# Side-chain choices for a minibinder against GDP-L-fucose synthase

This site on GDP-L-fucose synthase from flowering plants (Mesangiospermae) poses a mixed chemical problem. Hydrophobic side chains lie among charged ones, next to a glycine-rich loop with exposed backbone. A binder has to cover the greasy surface while offering partners to the polar groups it shields from water.

Target sequence: MGDPSNGSALSFFSDKSAKIFVAGHRGLVGSAIVRKLHHLGFTNLVLRTHLELDLTRQNDVESFFATEKPRFVILAAAKVGGIHANNTYPADFISINLQIQTNVIDSSYRHGVSKLLFLGSSCIYPKFAPQPIPEDALLTGPLEPTNEWYAVAKIAGIKMCQAYRIQYNWDAISGMPTNLYGPNDNFHPENSHVLPALMRRFHEAKVKGAKEVVVWGLGVP

Starting minibinder, 93 residues: SLQEELLKLLDKEVEIMNKFFKAFLKALKNAPKSERKKKIDEYTVIFFSLMKKAQMEVGDLGNLTDEQRELADDVHEKIIQRFFKIADEYENQ

The two are predicted to dock like this:
Amino acid sequence: MGDPSNGSALSFFSDKSAKIFVAGHRGLVGSAIVRKLHHLGFTNLVLRTHLELDLTRQNDVESFFATEKPRFVILAAAKVGGIHANNTYPADFISINLQIQTNVIDSSYRHGVSKLLFLGSSCIYPKFAPQPIPEDALLTGPLEPTNEWYAVAKIAGIKMCQAYRIQYNWDAISGMPTNLYGPNDNFHPENSHVLPALMRRFHEAKVKGAKEVVVWGLGVP
Amino acid sequence: SLQEELLKLLDKEVEIMNKFFKAFLKALKNAPKSERKKKIDEYTVIFFSLMKKAQMEVGDLGNLTDEQRELADDVHEKIIQRFFKIADEYENQ
Repeated sequence: MGDPSNGSALSFFSDKSAKIFVAGHRGLVGSAIVRKLHHLGFTNLVLRTHLELDLTRQNDVESFFATEKPRFVILAAAKVGGIHANNTYPADFISINLQIQTNVIDSSYRHGVSKLLFLGSSCIYPKFAPQPIPEDALLTGPLEPTNEWYAVAKIAGIKMCQAYRIQYNWDAISGMPTNLYGPNDNFHPENSHVLPALMRRFHEAKVKGAKEVVVWGLGVP
Repeated sequence: SLQEELLKLLDKEVEIMNKFFKAFLKALKNAPKSERKKKIDEYTVIFFSLMKKAQMEVGDLGNLTDEQRELADDVHEKIIQRFFKIADEYENQ
């Protein structure tokens, strides 16, 4: 018989019926997360395709959260593209990603989501940042030019999570899926460490504030 | 047209992934059971690199209609689920 405080830090892993919204579940990262959640025994996932829910439509996102009221949210949805797309359609990359992040984070807070994980990207840190990359390395140097518009949107999402934590004491953190980018890390798509590490980082970031972000190795060019 | 470019790109991506799956399945069938986890991990790195490139290539085409985006999402999702199904089958044996 445990007291409620003893179980609170671990309740996510023990409550397999908790409703979890995985935004962007059809993407590579989102699919890997859904697979891992299923392997861990979570049975109550809420998933929506873009046609079922366009995350850039604020009213539709608001209605979704008012109806479904998920307990946890993992935000993996983003507009992605390579160098050509970022150079050719910079407004789309910054605008669409900002809309997705703003709508999901704000509606999650207002509709009682207990925890939100926002997935960041390695391109948001200066290319010469020290390793492991601390969260306060954001904005300390130039971004990689080929991803600037996407990267700025992601930085804004991280800062939004930080601001909501500060103002509302709401459990919103950012994390990186360490094994899904670049040749520097040993990739594991099964990645038995991705979700548990992300959940530990949820807990650690709350306890330590926003001091650290889980980092991956950046290759030296 | 954009539609024609998308279909050509998706066909190329499927062709590349079919070659990947042939190599992956051959490597898994030839590996002793004690090495299957390691083989899955190695091919996973390759798979994620290929899929990330594939998703970026679709993004590079420009602004797709909702129908075109759904087509690309459906193709990519089927490829990803095929990889996970193979990995799960061989990992559990």

All structures and effects on binding described here are computed, and none has been tested experimentally.

The binder initially engages mainly through helices 2 and 3. Its F48, M51 and I80 gather around target L28, while E70, D74 and E77 form salt bridges with target R26. Each candidate is made from the template, meaning the best design so far. Residues belong to the binder unless marked as the target's.

## F48->Y and F84->M

The modelled interface deteriorates with this pair. On helix 2, Y48 keeps target L28 and P189 but trades target A32 and L180 for target E190. On helix 3, M84 meets target S31, A32 and R35, as F84 does. The added hydroxyl or the lost ring could be responsible, and a new salt bridge from K52 to target D185 does not compensate.

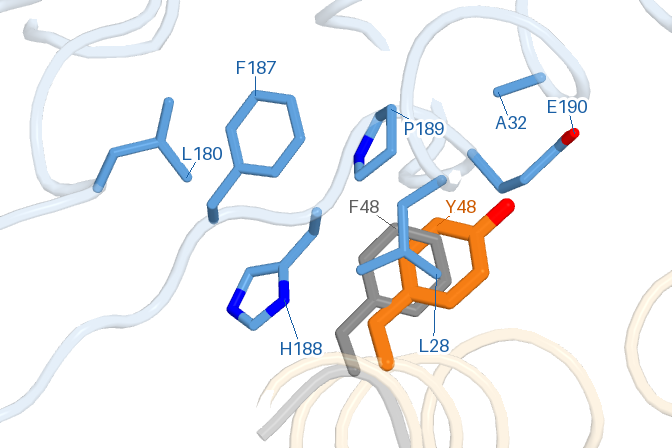
F48->Y, with the old side chain gray, the new one orange, and target residues including L28, P189 and E190 blue. Each close-up shows one of several predicted models, with close polar atoms joined by dashes; a bond that most other predictions lack is treated as absent in the text.

## V45->P

Proline at this helix 2 position is predicted to be helpful and enters the template. V45 only grazes target F187, and P45 has no consistent partner, so the contacts do not explain the gain. Proline may alter the local shape of the helix.

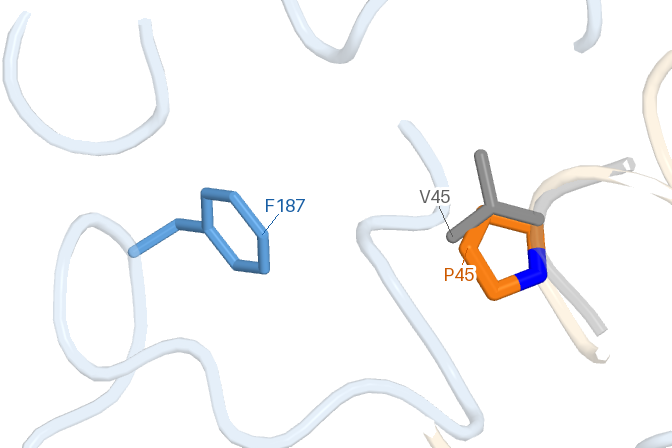
V45->P beside target F187.

## T44->S and A87->L

Together these are computed to be favorable, and both are carried forward. Position 44 just brushes target Y181 either way. On helix 3, L87 lies against target R35, which alanine hardly reaches. Covering the arginine's hydrocarbon stem is a plausible benefit, although neither substitution is tested alone.

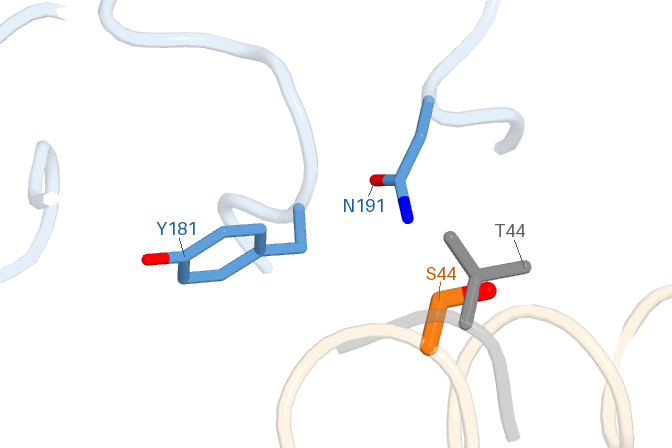
T44->S with target Y181 and N191.

## D73->T

This helix 3 substitution is predicted to be harmful. Threonine sits more closely against target R26 than aspartate does, but removes a negative charge beside it. Meanwhile R69 loses its hydrogen bond and packing with target H50 and approaches the like-charged target K79. Either change could outweigh the closer fit.

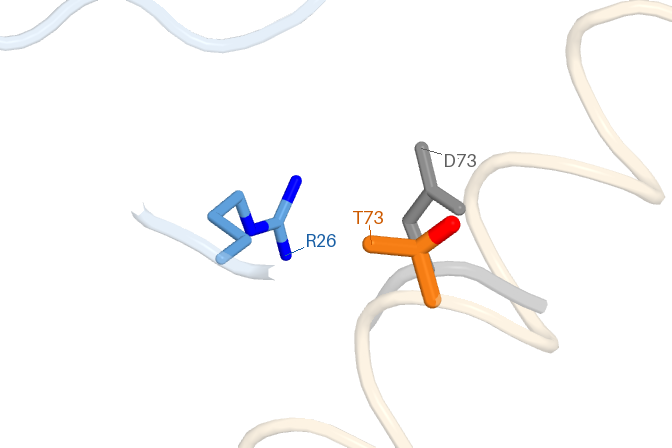
D73->T next to target R26.

## D73->E and F84->S

Here the modelled interface deteriorates sharply. E73 gains a salt bridge with target R26, but S84 gives up the ring's packing on target S31, A32 and R35. The binder shifts, bringing F83 onto target Y181. Uncovering that stretch of target helix seems the likelier cost.

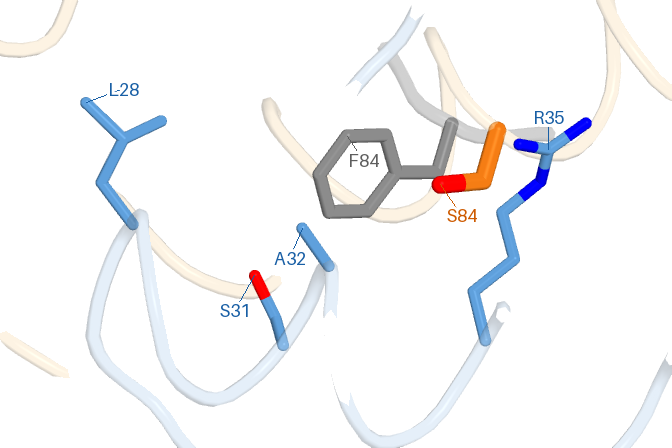
F84->S facing target L28, S31, A32 and R35.

## I80->F

A larger side chain here on helix 3 is computed to be unfavorable. I80 rests on target L28, whereas F80 also reaches target G27 and S31. The binder moves, and Q55 gains a hydrogen bond to the backbone of target L28. Despite the added contacts, the ring may be too bulky for the template's fit.

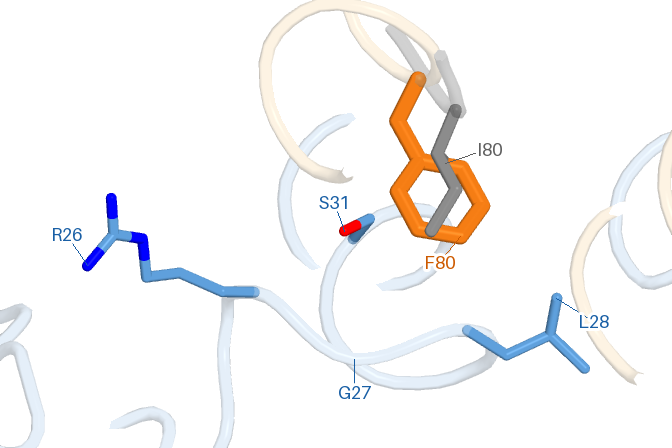
I80->F among target R26, G27, L28 and S31.

## K22->D, D41->E, K52->Q and D73->E

The combination is predicted to be harmful. Position 22 on helix 1 and position 41 on helix 2 have no stable target contact before or after, and Q52 gains only a glancing one with target L28. E73 again bridges to target R26 as the binder shifts. The contacts reveal no clear culprit, but an extra salt bridge evidently guarantees nothing.

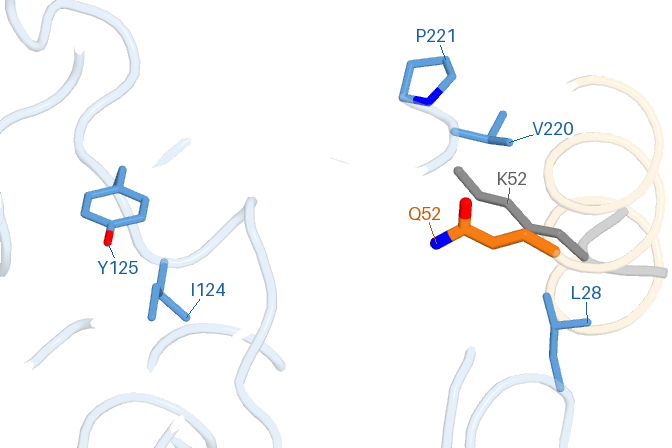
K52->Q with target L28, Y125 and V220 among the residues shown.

## E70->V and D74->E

This helix 3 pair is computed to be strongly unfavorable. In the template, both acids form salt bridges with target R26. V70 preserves the packing against target L51 but has no charge, and E74 scarcely reaches the arginine. Losing both bridges probably explains the damage.

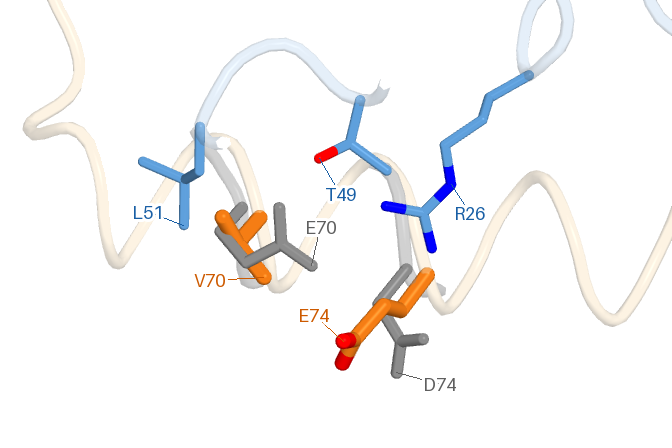
E70->V and D74->E near target R26, T49 and L51.

## E70->D and D74->S

These substitutions are predicted to be harmless but bring no gain, so the template stays. S74 loses its bridge to target R26, while D70 retains both its own bridge and the contact with target L51. D73 also settles against the arginine. Comparison with the previous candidate suggests that the acid at 74 is dispensable while 70 supplies one.

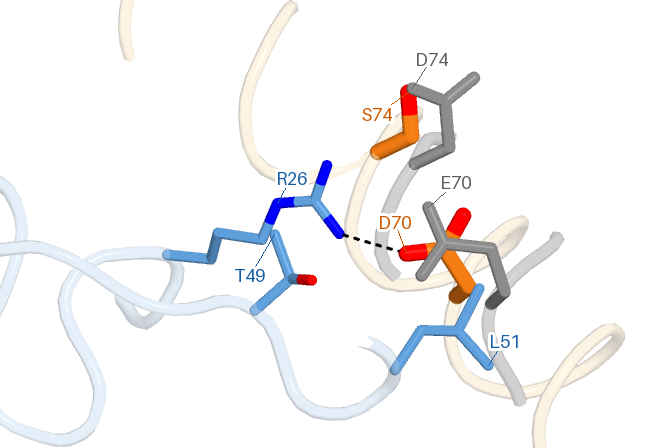
E70->D and D74->S near target R26, T49 and L51.

## D41->E, F48->V, R69->E and E70->D

The modelled interface improves, and this candidate becomes the template. Where D41 has no steady partner, E41 lies against target P183 and hydrogen-bonds to target N184. V48 keeps target Y181 and exchanges target L28 for target V220. E69 gives up the arginine's contact with target H50 for a salt bridge with target K79, a sensible charge match. D70 preserves the contacts of E70.

The binder also repositions: K52 meets target L28, the L61 backbone hydrogen-bonds to target Y89, and D74 loses its bridge to target R26. Credit belongs to the set, particularly as D41->E and E70->D have each appeared in candidates that bring no gain.

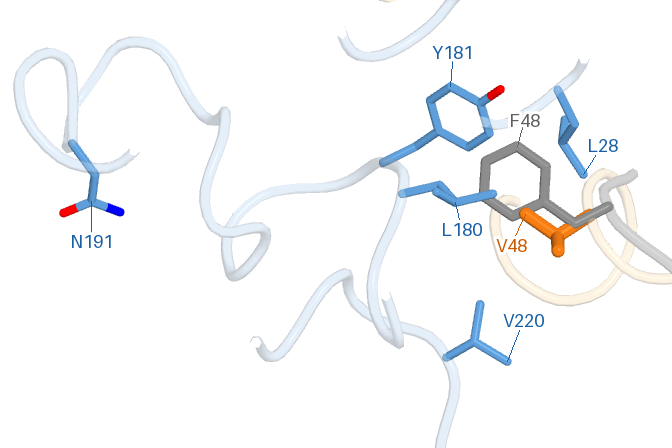
F48->V with target L28, L180, Y181, N191 and V220.

## M51->R and D73->S

Against the new template, this pair is computed to be unfavorable. R51 on helix 2 still touches target L28, but brings a charge to a hydrophobic contact. S73 largely loses the aspartate's packing against target R26, and the hydrogen bond from L61 to target Y89 disappears. Either substitution could contribute.

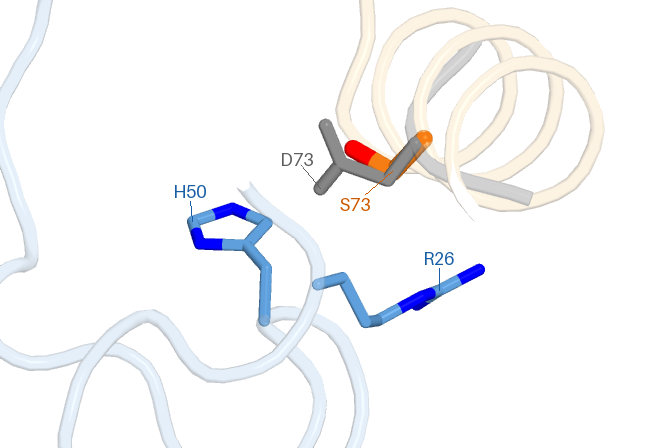
D73->S with target R26 and H50.

## D70->F and D88->E

A large deterioration of the modelled interface follows. F70 lies against target R26, T49 and L51 but cannot form a salt bridge, and the return of the D74 bridge does not rescue it. E88 keeps its bridge to target R35 but loses the hydrogen bond to target H39. Packing by K52 and L87 also suffers. The result fits a need for an acid at 70, without isolating it.

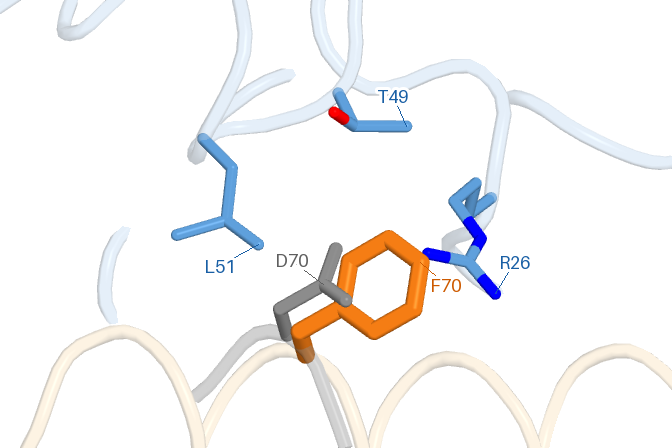
D70->F against target R26, T49 and L51.

## E77->Q

Removing this helix 3 charge is predicted to be neutral, and the template keeps E77. Both side chains lie along target R26. In this template the glutamate contributes packing without a salt bridge, which a similarly sized amide can apparently reproduce.

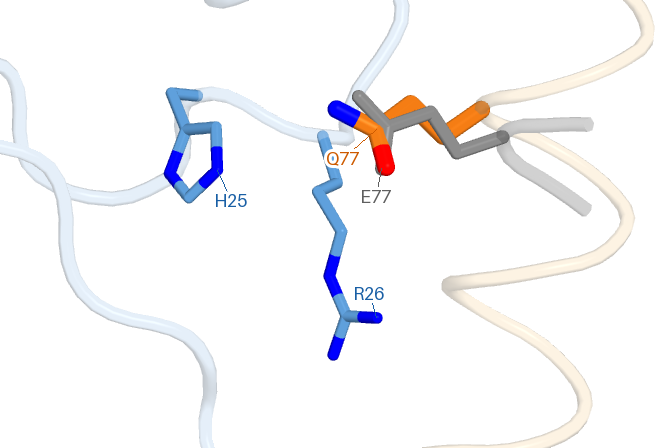
E77->Q beside target H25 and R26.

## M51->P

This single substitution is predicted to be very harmful. M51 covers target L28, whereas the proline candidate cannot be placed reliably on the target, leaving its contacts unknown. Proline removes both a long hydrophobic side chain and a backbone hydrogen-bond donor, which may disrupt helix 2 where, unlike at 45, it bears directly on the target.

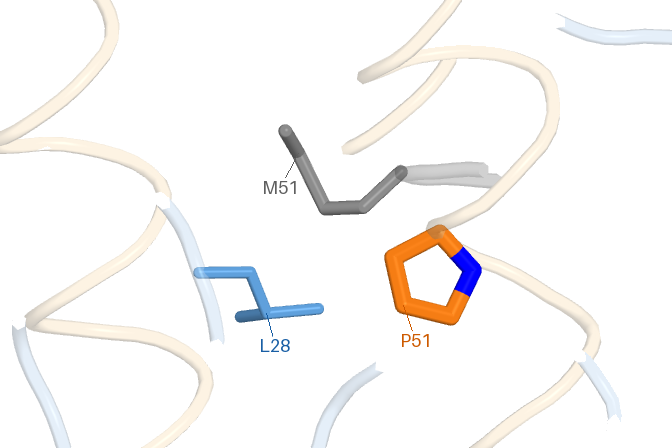
M51->P with target L28.

## E41->D, V48->F, K52->S and Q55->E

The modelled interface fares about the same with these helix 2 substitutions, and none is kept. D41 loses target P183 and N184, and S52 mostly withdraws from target L28. In exchange, F48 contacts target L28, L180 and Y181, and E55 turns a marginal contact into a hydrogen bond with the backbone of target L28. Gains and losses plausibly cancel.

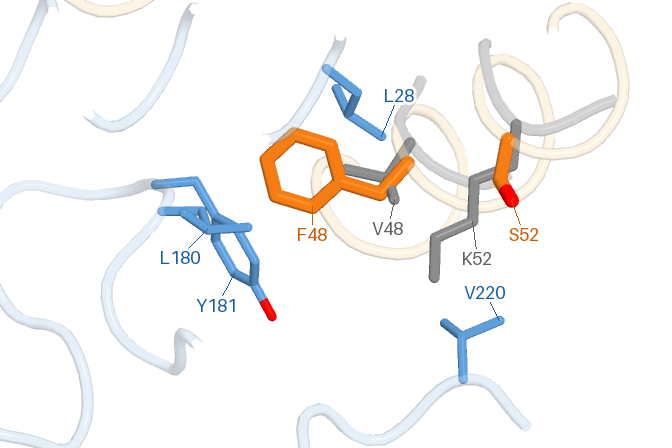
V48->F and K52->S with target L28, L180, Y181 and V220.

## M56->R, D70->R, D74->E and F84->Y

This set is computed to be highly unfavorable, with no trustworthy binding arrangement. The template's contacts suggest several hazards. R70 would put a positive charge beside target R26, R56 replaces a methionine resting on target G81 and G82, and Y84 adds a hydroxyl to a well-packed ring. Position 74 has little contact to lose. Their individual effects cannot be separated.

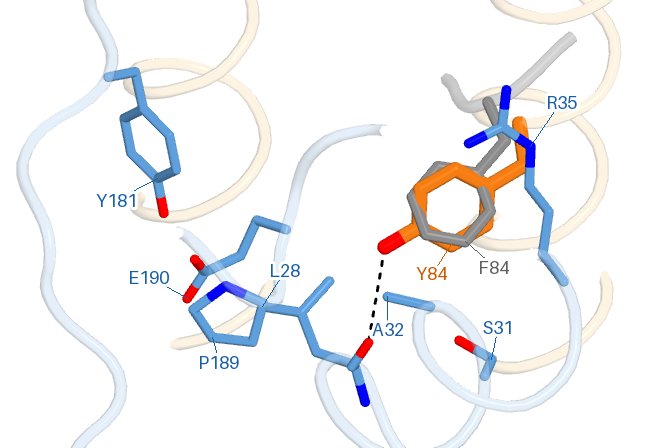
F84->Y with target residues including S31, A32, R35 and Y181.

## E41->D, G62->Y, D70->E and D88->E

The modelled interface deteriorates with this group. In the binder's loop, Y62 gains packing on target Y89, but the L61 backbone loses its hydrogen bond to that residue. D41 keeps target P183 without bonding to target N184, and E88 hardly reaches target R35 or H39. Since E70 preserves the bridge to target R26, the lost polar contacts elsewhere are the likelier cause.

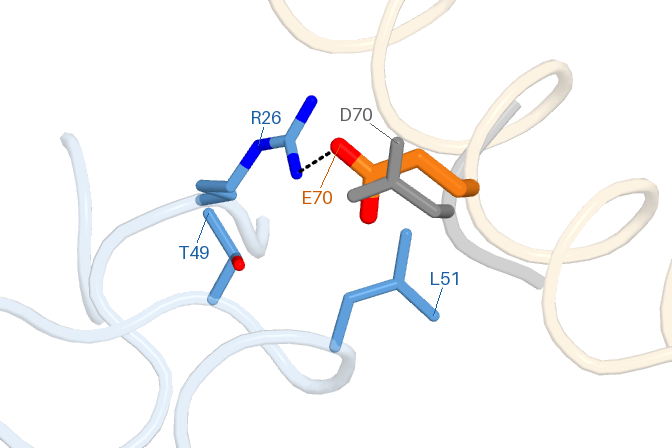
D70->E near target R26, T49 and L51.

## I40->Y, F47->Y, G59->Y and D60->F

These helix 2 substitutions are predicted to be severely harmful, and the binder's placement becomes uncertain. In the template, positions 40, 47 and 59 only skim the target, while D60 hydrogen-bonds to the backbone of target G82 and A85. Phenylalanine cannot replace those bonds, and tyrosine at 59 may crowd the same region, though neither explanation is tested separately.

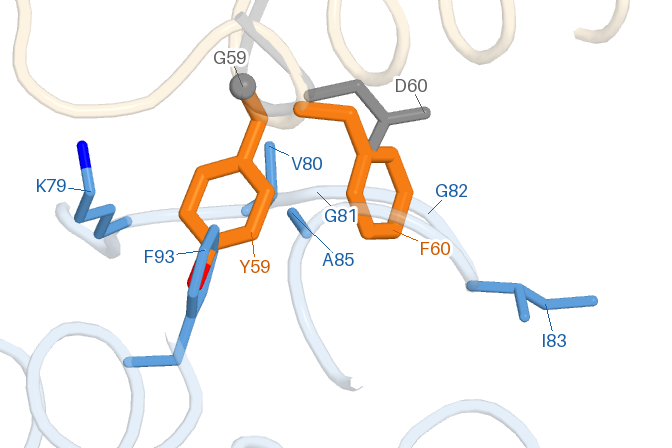
D60->F and G59->Y laid onto the template's pose, with target residues including V80, G81, G82, A85 and F93.

## What this target wants from a binder

The best design is the candidate that adds D41->E, F48->V, R69->E and E70->D to the earlier V45->P, T44->S and A87->L. Its modelled interface is confidently placed and greatly improved over the start.

Final sequence: SLQEELLKLLDKEVEIMNKFFKAFLKALKNAPKSERKKKIEEYSPIFVSLMKKAQMEVGDLGNLTDEQEDLADDVHEKIIQRFFKILDEYENQ

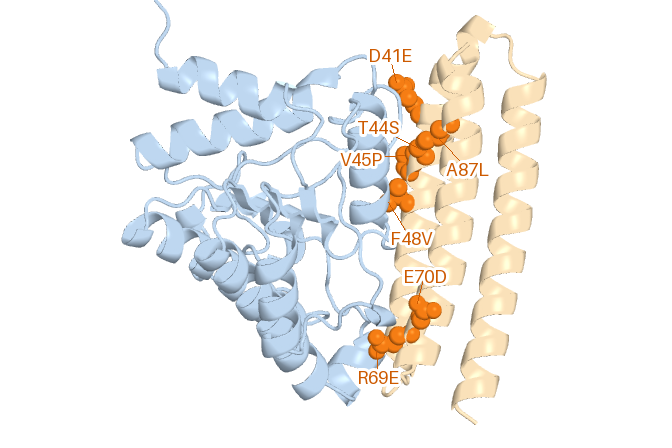
The final complex, with the target pale blue, the binder pale orange, and side chains that differ from the start as orange spheres.

The predictions favor acids facing the target's basic residues: aspartate or glutamate at 70 for target R26, E69 for target K79, and D88 and E91 for target R35. The charges at 74 and 77 look dispensable, whereas every candidate replacing D73 fares worse.

For packing, they favor M51 and I80 on target L28, F84 and L87 around target R35 and Y181, and M56 on target G81 and G82. Position 48 accommodates valine or phenylalanine, depending on its neighbors. E41, D60 and the L61 backbone supply hydrogen bonds, and P45 helps without steady contact.

The predictions argue against proline at 51 and phenylalanine at 80, each tested alone. With less certainty, because the evidence comes from combined substitutions, they also disfavor removing the acid at 70, replacing F84, lengthening D88, and putting aromatic rings at 59 and 60.